# A nanobody against the strands of a Rhizobium HotDog domain

A glutamate sits amid the strands of this binding site, with a leucine and a threonine nearby and several arginines farther out. The target is a HotDog ACOT-type domain-containing protein from an unclassified Rhizobium, and the binder is a nanobody. All structures and binding effects here are computed, and none of these nanobodies has been made or assayed.

Target sequence: MECSDIPTGATNCLFAEMIFPEQANHYGTLYGAKGLEMMGRAAFVAASRFARQPVVMAATDSVRFRKPVPIGSLLEFTAVVTRCGHASMTVLVEATMENLTSGRRHQAMTGRFEMVAVNEHGRPAPLQNNCHVEILEETHS

Starting nanobody: QVQLQESGGGLVQAGGSLRLSCAVSGISGDGGPTYWYRQAPGKQRELVAIILSDDETEYADSAKGRFTISRDNTKNTVYLQMDNLKPEDTAVYYCNAPLSLTNYWGQGTQVTVSS

In silico complex, binder last:
């Protein structure tokens, strides 16, 4: 039985979403606000896993839409906590689009999200991990 | 199958330089981001550097100004150039690539910096 856990430090979030017509503008490409929503979900998941505490989004520092994303594309989101402070986390998100018939892949969008751990009253709370998480056992054989 | 193989580690005196390589096999086309992590004895694994698909980079504070991450797409290889090395940089260095919803890790390469 293999014991295979992803090492932590700046925890990843990975997911994919296929782009359907109801998510697209009249030009047949993903609506920018929808892309932003998907990136925000990736950032939320990554920060939540990193902190194991309730989190909220406090800000975005940059969001770039590099290429139009046609209907029928697959978007793969990766999110990683790159930096943290007393209660805050910076999450870098990259979305890569894939044309499913050709297999071509391109960077579609990126974003940087400031996430904050909060207490039961919605106020900032200290990160209980002190910007560190336990490293889980790895199996490489 | 996707595999990551680190190389370039070794023993170096403080102030010296090393270049680590992360060779990626088993994929075609552009990948997503690639990360370098390190883990010193008794410490948690920490992020060192990131290179995105468009070659934009990020660095941990401990690496800024001394380390440079880069990529050669013709060789499917990501590099970490480490200059002005310090004993505190002693660690096993790992590359990581989240590809096709799977996190791939190399086996690691040891870097030891003596004073």
């Amino acid at each position: 039985m293999e014991c295979s856990d992803i090492p932590t430090g700046a925890t990843n979030c990975l997911f994919a979403e296929m782009i359907f017509p109801e998510q697209a503008n009249h030009y047949g490409t993903l609506y920018g606000a929808k892309g932003l929503e998907m990136m925000g979900r990736a950032a939320f998941v990554a920060a939540s896993r990193f902190a194991r505490q309730p989190v909220v989004m406090a800000a975005t520092d940059s969001v770039r839409f590099r290429k139009p994303v046609p209907i029928g594309s697959l978007l793969e989101f990766t999110a990683v906590v790159t930096r943290c402070g007393h209660a805050s986390m910076t999450v870098l998100v990259e979305a890569t689009m894939e044309n499913l018939t050709s297999g071509r892949r391109h960077q579609a969008m990126t974003g940087r999200f400031e996430m904050v751990a909060v207490n039961e009253h919605g106020r900032p709370a200290p990160l209980q991990n002190n910007c560190h998480v336990e490293i889980l056992e790895e199996t490489h054989s | 199958q996707v595999q990551l193989q680190e190389s370039g580690g070794g023993l170096v005196q403080a102030g010296g330089s090393l270049r680590l390589s992360c060779a990626v096999s088993g994929i075609s086309g552009d990948g997503g981001p690639t990360y370098w992590y390190r883990q010193a004895p008794g410490k948690q694994r920490e992020l060192v550097a990131i290179i995105l698909s468009d070659d934009e980079t990020e660095y941990a504070d401990s690496a800024k100004g001394r380390f440079t991450i880069s990529r050669d797409n013709t060789k499917n290889t990501v590099y970490l150039q480490m200059d002005n090395l310090k004993p505190e940089d002693t660690a096993v260095y790992y590359c990581n690539a989240p590809l096709s919803l799977t996190n791939y890790w190399g086996q690691g390469t040891q870097v030891t910096v003596s004073s």

Residues are numbered sequentially along each chain, without an antibody numbering scheme. Every substitution is in the nanobody, and each variant is built on and compared with the running best.

## The loops around target R105 and Q107

The first variant combines D30I in CDR1 with T102I in CDR3. D30 lies against target R105 and makes a backbone hydrogen bond to it, while T102 only grazes target L14. Predicted binding is unchanged, so the starting design stays. I30 has no lasting contact and I102 still only grazes L14. In the shifted pose, a new backbone hydrogen bond from binder G31 to target T96 may offset the losses.

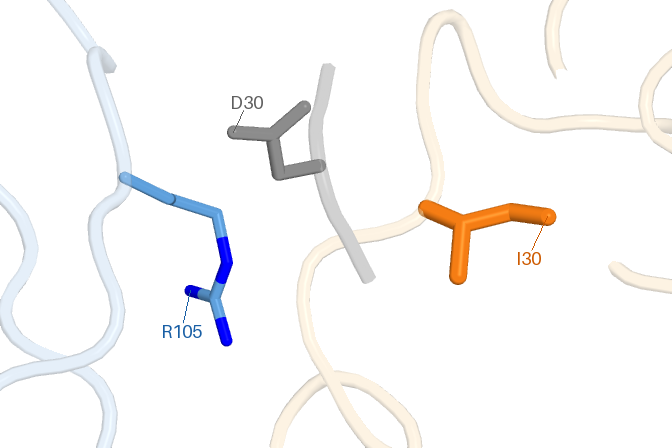
D30I beside target R105, with the old side chain in gray, the new one in orange and target residues in blue. Dashes in these pictures mark polar contacts in a single prediction; some don't hold up in repeat predictions, and the text doesn't count them.

Next come D54N in CDR2 and S100R in CDR3. D54 forms a salt bridge with target R66 and rests on Q107, and S100 makes a backbone hydrogen bond to target E76. This variant is predicted to bind better and becomes the running best. The pose moves, N54 trades the salt bridge for a hydrogen bond to Q107, and R100 lies along target R105 despite their like charges. An amide suits a glutamine partner and arginines can stack, so either substitution could be responsible.

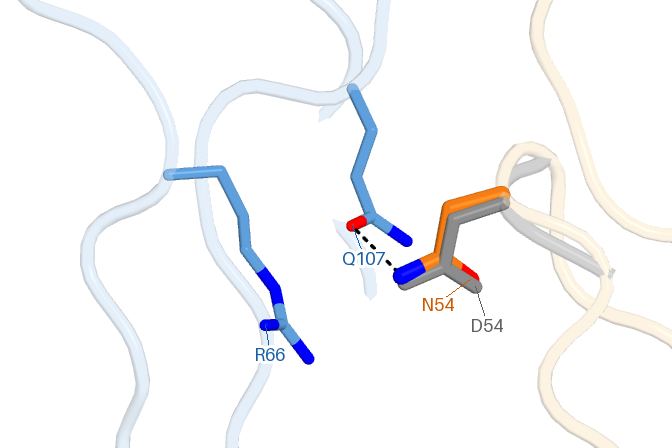
D54N with target R66 and Q107.

G32P in CDR1 is paired with L101H in CDR3. G32 brushes target E94, the central glutamate, and T96, while L101 nestles against target L14, F15, A16 and E76. The pair is predicted to bind worse and is dropped. P32 makes no steady contact, and H101 keeps only F15 and A16. A polar ring probably fits this largely hydrophobic patch less well than leucine.

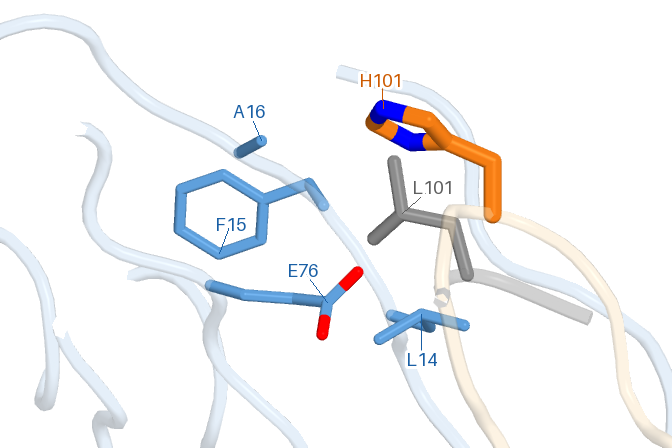
L101H with target L14, F15, A16 and E76.

## CDR2 and CDR1 across the strands

L52S and E58A both alter CDR2, where L52 covers target E94 and E58 pairs with target R112. The model predicts worse binding, and the running best stands. S52 barely reaches the surface, A58 meets target E137 in a shifted pose, and packing on target T82 and L92 is lost nearby. Shortening both side chains seems to loosen the fit across the strands.

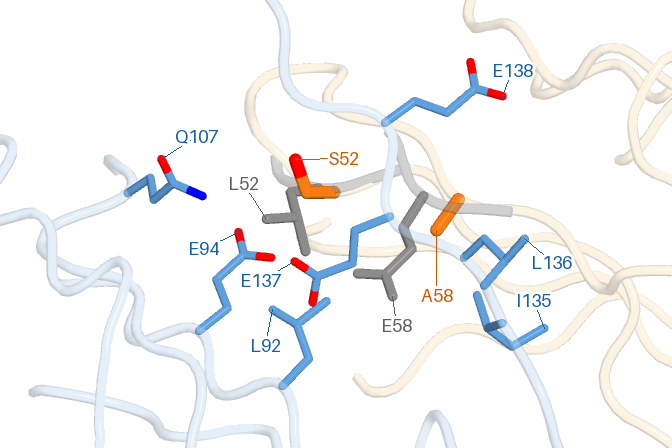
L52S and E58A with target residues including L92, E94, Q107 and E137.

Another CDR2 pair, N54S and E58Q, replaces the residues that hydrogen-bond to target Q107 and form the salt bridge with R112. It is also predicted to bind worse and is set aside. Both interactions fade to glancing contacts. Glutamine has roughly the shape of glutamate, which suggests that charge matters at 58, though the shorter S54 may share the blame.

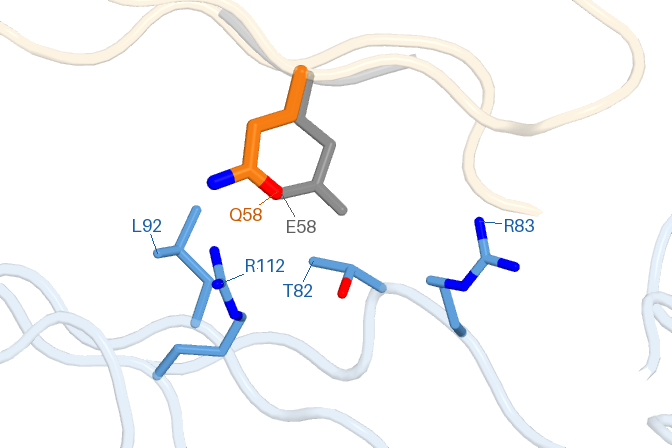
E58Q with target T82, R83, L92 and R112.

G32R replaces the glycine near target E94 and T96, while N54D returns the partner of Q107 to aspartate. The prediction is about level, so neither is kept. R32 settles on target R105 as binder R100 leaves it, apparently one arginine standing in for another. D54 retains the hydrogen bond to Q107 despite lying near the like charge of E94, so that bond does not require an amide.

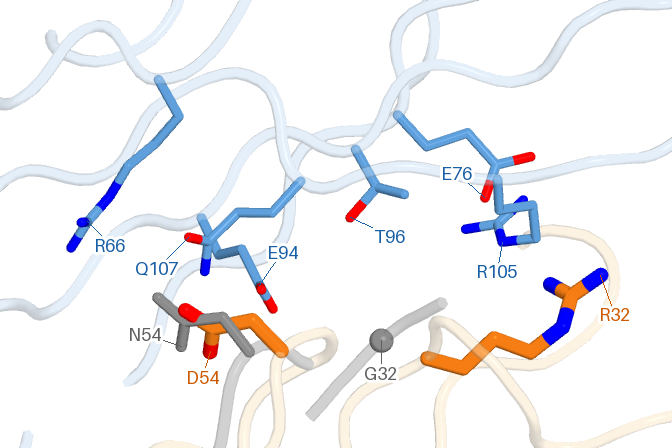
G32R and N54D with target residues including R66, E94, R105 and Q107.

D30F and G31I enlarge two CDR1 residues that only skim target R105 and, for G31, T96. Computed binding holds steady, and the running best remains. Neither new side chain finds a lasting partner, and hydrophobic bulk presumably adds little without a surface to cover.

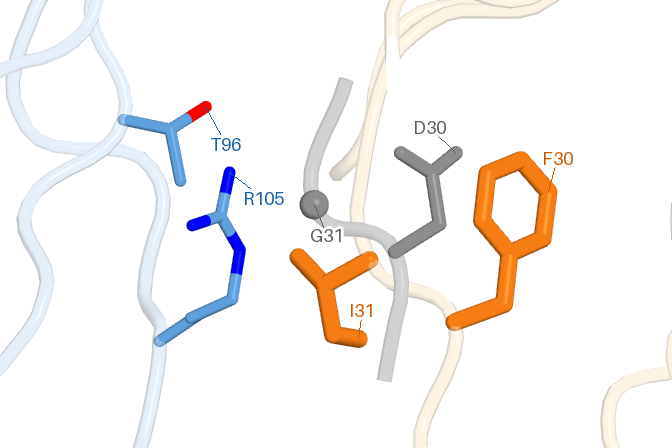
D30F and G31I near target T96 and R105.

Y35H changes the CDR1 tyrosine resting on target V80, and Y59G removes a CDR2 side chain at a position that grazes target R83. This variant is predicted to bind worse and is discarded. Neither new residue holds a contact. Uncovering V80 is a plausible cost, although glycine may also make the binder's strand less stable.

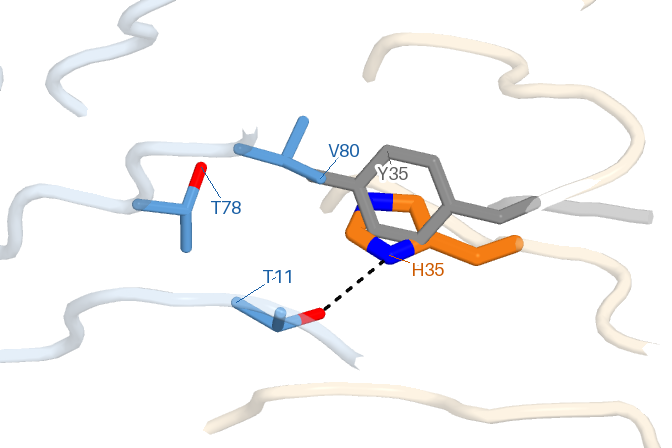
Y35H with target T11, T78 and V80.

G29E, L52K and E56Y arrive together. G29 in CDR1 has no regular partner, L52 lies on target E94, and E56 in CDR2 forms a salt bridge with target R66. The trio is predicted to bind far worse and goes no further. The pose shifts, leaving E29 brushing target G103 and R104, K52 on L92 and Y56 on H140. Lysine makes no salt bridge with E94, the one with R66 is gone, and binder L101 loses target F15, so the damage may have several sources.

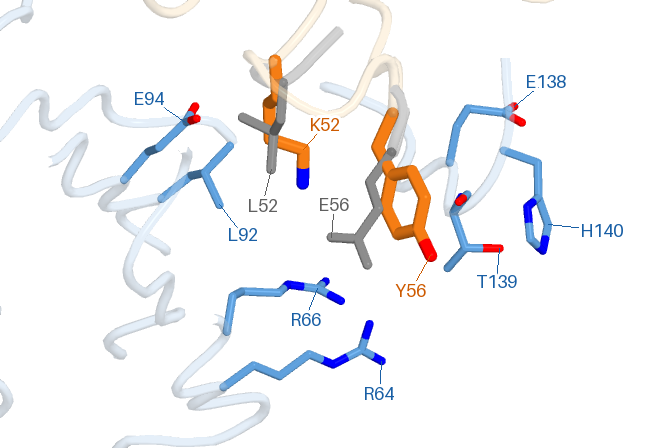
L52K and E56Y with target residues including R66, L92, E94 and H140.

## Around target E94

P33S, S53I and L99Y change all three CDRs. P33 sits on target T78, S53 hydrogen-bonds to E94 through both backbone and side chain, and L99 has no steady contact. The combination is predicted to bind better and is the new running best. In an adjusted pose, S33 hydrogen-bonds to E94, I53 keeps the backbone bond while packing on target R105 and Q107, and Y99 brushes R105. One reading is that S33 takes over the polar role, letting position 53 cover the long side chains beside it.

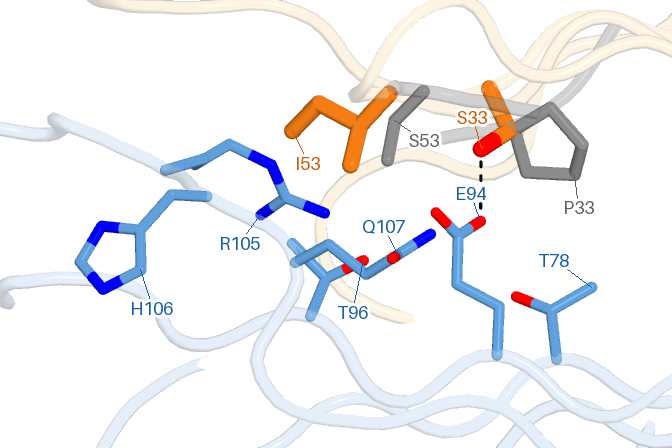
P33S and S53I with target residues including T78, E94, R105 and Q107.

S33R, L52A and R100L follow. In the running best, S33 bonds to target E94, L52 covers L92 and E94, and R100 forms a salt bridge with target E98. Predicted binding is far worse, and all three are rejected. R33 does pair with E94, but the pose moves, I53 loses its backbone bond there, and A52 and L100 make only faint contact. A new salt bridge apparently cannot make up for the lost fit around it.

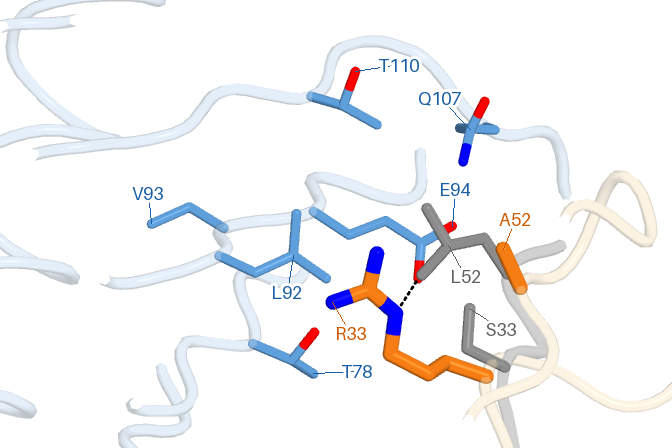
S33R and L52A with target residues including L92, E94 and Q107.

## The patch at target L14 and the edge at R105

G29P and N103L replace a CDR1 residue that grazes target G103 and a CDR3 residue that grazes target L14. The variant is predicted to bind about equally and is not adopted. P29 has no lasting contact and L103 packs on target T11 and L14, but binder D30 and I53 both let go of R105. The gains and losses may cancel.

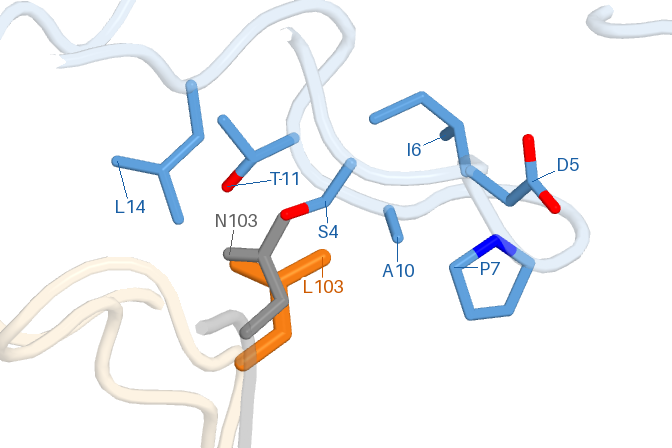
N103L with target residues including P7, A10, T11 and L14.

L101Y and N103H put rings into CDR3, where L101 rests on target F15 and A16 and N103 skims L14. The computed result is worse binding, so the running best is retained. The pose shifts, with Y101 on A16 and E76 but off F15, and H103 on target N12. As with histidine earlier, a ring at 101 may be the wrong shape.

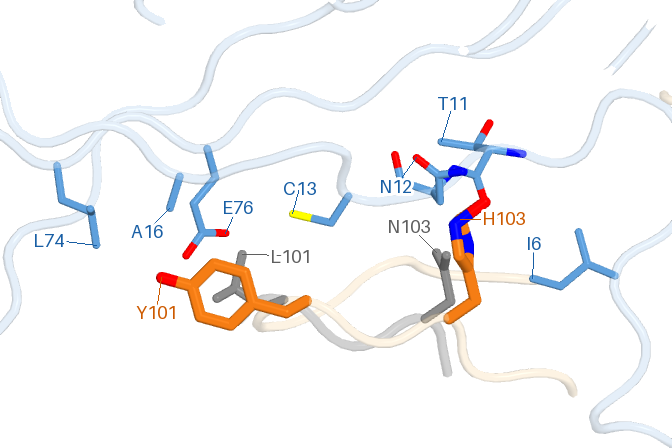
L101Y and N103H with target residues including N12, A16 and E76.

G29S and Y35D alter the glycine near target G103 and the tyrosine on V80. This pair is predicted to bind far worse and is abandoned. No reliable binding arrangement emerges, so there are no contacts to read. A short, charged side chain facing valine is the likelier cause, though G29S is not tested alone.

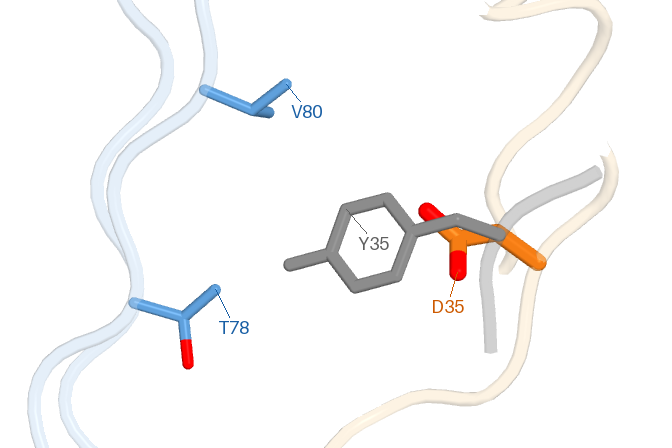
Y35D with target T78 and V80, with the variant laid onto the earlier design's pose.

I53L, R100K and L101I are conservative substitutions. I53 contacts target E94, R105 and Q107, R100 pairs with E98, and L101 covers F15 and A16. Predicted binding is much the same, and the running best carries on. L53 keeps the backbone bond to E94 and packs on H106 and Q107, while I101 holds the same patch as leucine. K100 trades the salt bridge for a backbone bond to E76. Similar chemistry seems sufficient at these positions.

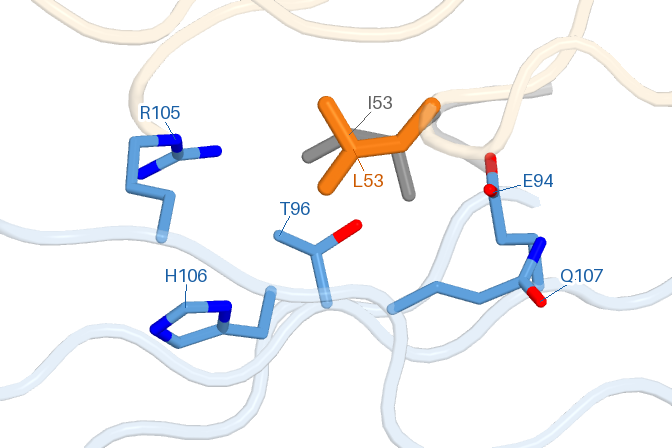
I53L with target E94, T96, R105, H106 and Q107.

D30E lengthens a residue that now lies on target R104 and R105 and hydrogen-bonds to the backbones of G103 and R105. It comes with N103Y, at the position grazing target L14. Together they are predicted to bind worse and are left behind. E30 keeps only the bond to R105, while Y103 packs on target N12 and L14. The contacts do not settle the cause, since other variants give up the contacts of D30 without a net penalty.

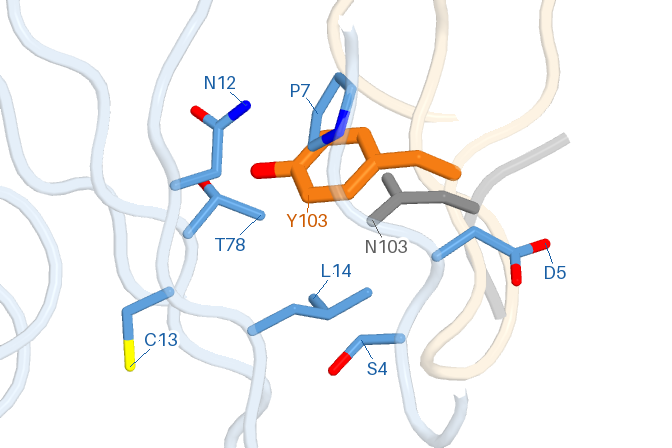
N103Y with target residues including N12, L14 and T78.

D30N removes the charge from that same aspartate beside target G103, R104 and R105, and G32P replaces a glycine that now has no steady contact. This variant is predicted to bind better and becomes the running best. N30 keeps its packing on R105 and its bond to that residue's backbone, P32 makes no lasting contact, and framework W105 gains target A10. These contacts explain little, though proline may stiffen CDR1 in a useful shape. Its presence here also hints that L101H caused the earlier loss, albeit in a different background.

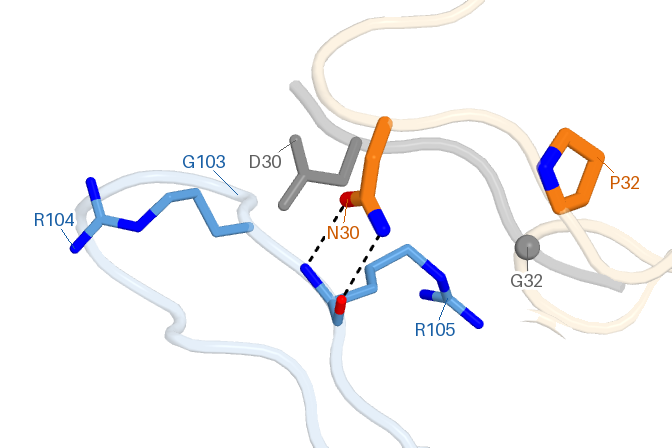
D30N and G32P with target G103, R104 and R105.

## What this target wants from a binder

The best design overall carries D30N, G32P, P33S, S53I, D54N, L99Y and S100R. It is predicted to bind far better than the start, with a confidently modelled interface.

Final nanobody: QVQLQESGGGLVQAGGSLRLSCAVSGISGNGPSTYWYRQAPGKQRELVAIILINDETEYADSAKGRFTISRDNTKNTVYLQMDNLKPEDTAVYYCNAPYRLTNYWGQGTQVTVSS

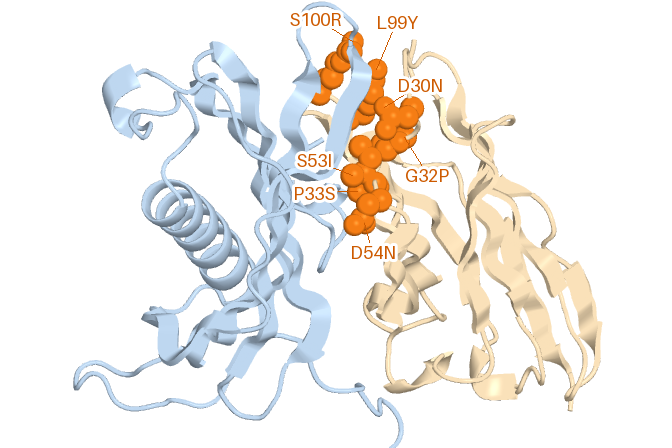
The final complex, with the target in pale blue, the binder in pale orange and side chains that differ from the start as orange spheres.

Because substitutions come in groups, these preferences are inferences. The predictions favor hydrophobic cover on the strands: binder Y35 on target V80, L52 over L92 and E94, and leucine or isoleucine at 101 on F15 and A16. Around target E94, they favor a small hydrogen-bond donor at 33 and an aliphatic residue at 53 whose backbone bonds to the glutamate.

Farther out, they favor binder E56 and E58 opposite target R66 and R112, a hydrogen-bonding side chain at 54 for Q107, and a basic residue at 100 near E76 and E98. Beside target R105, the best design uses N30 and Y99, with P32 possibly bracing CDR1.

The predictions argue against shrinking or charging positions 35 and 52, neutralizing 58, and placing rings at 101 or 103. Extra hydrophobic bulk at 30 and 31 brings no predicted gain.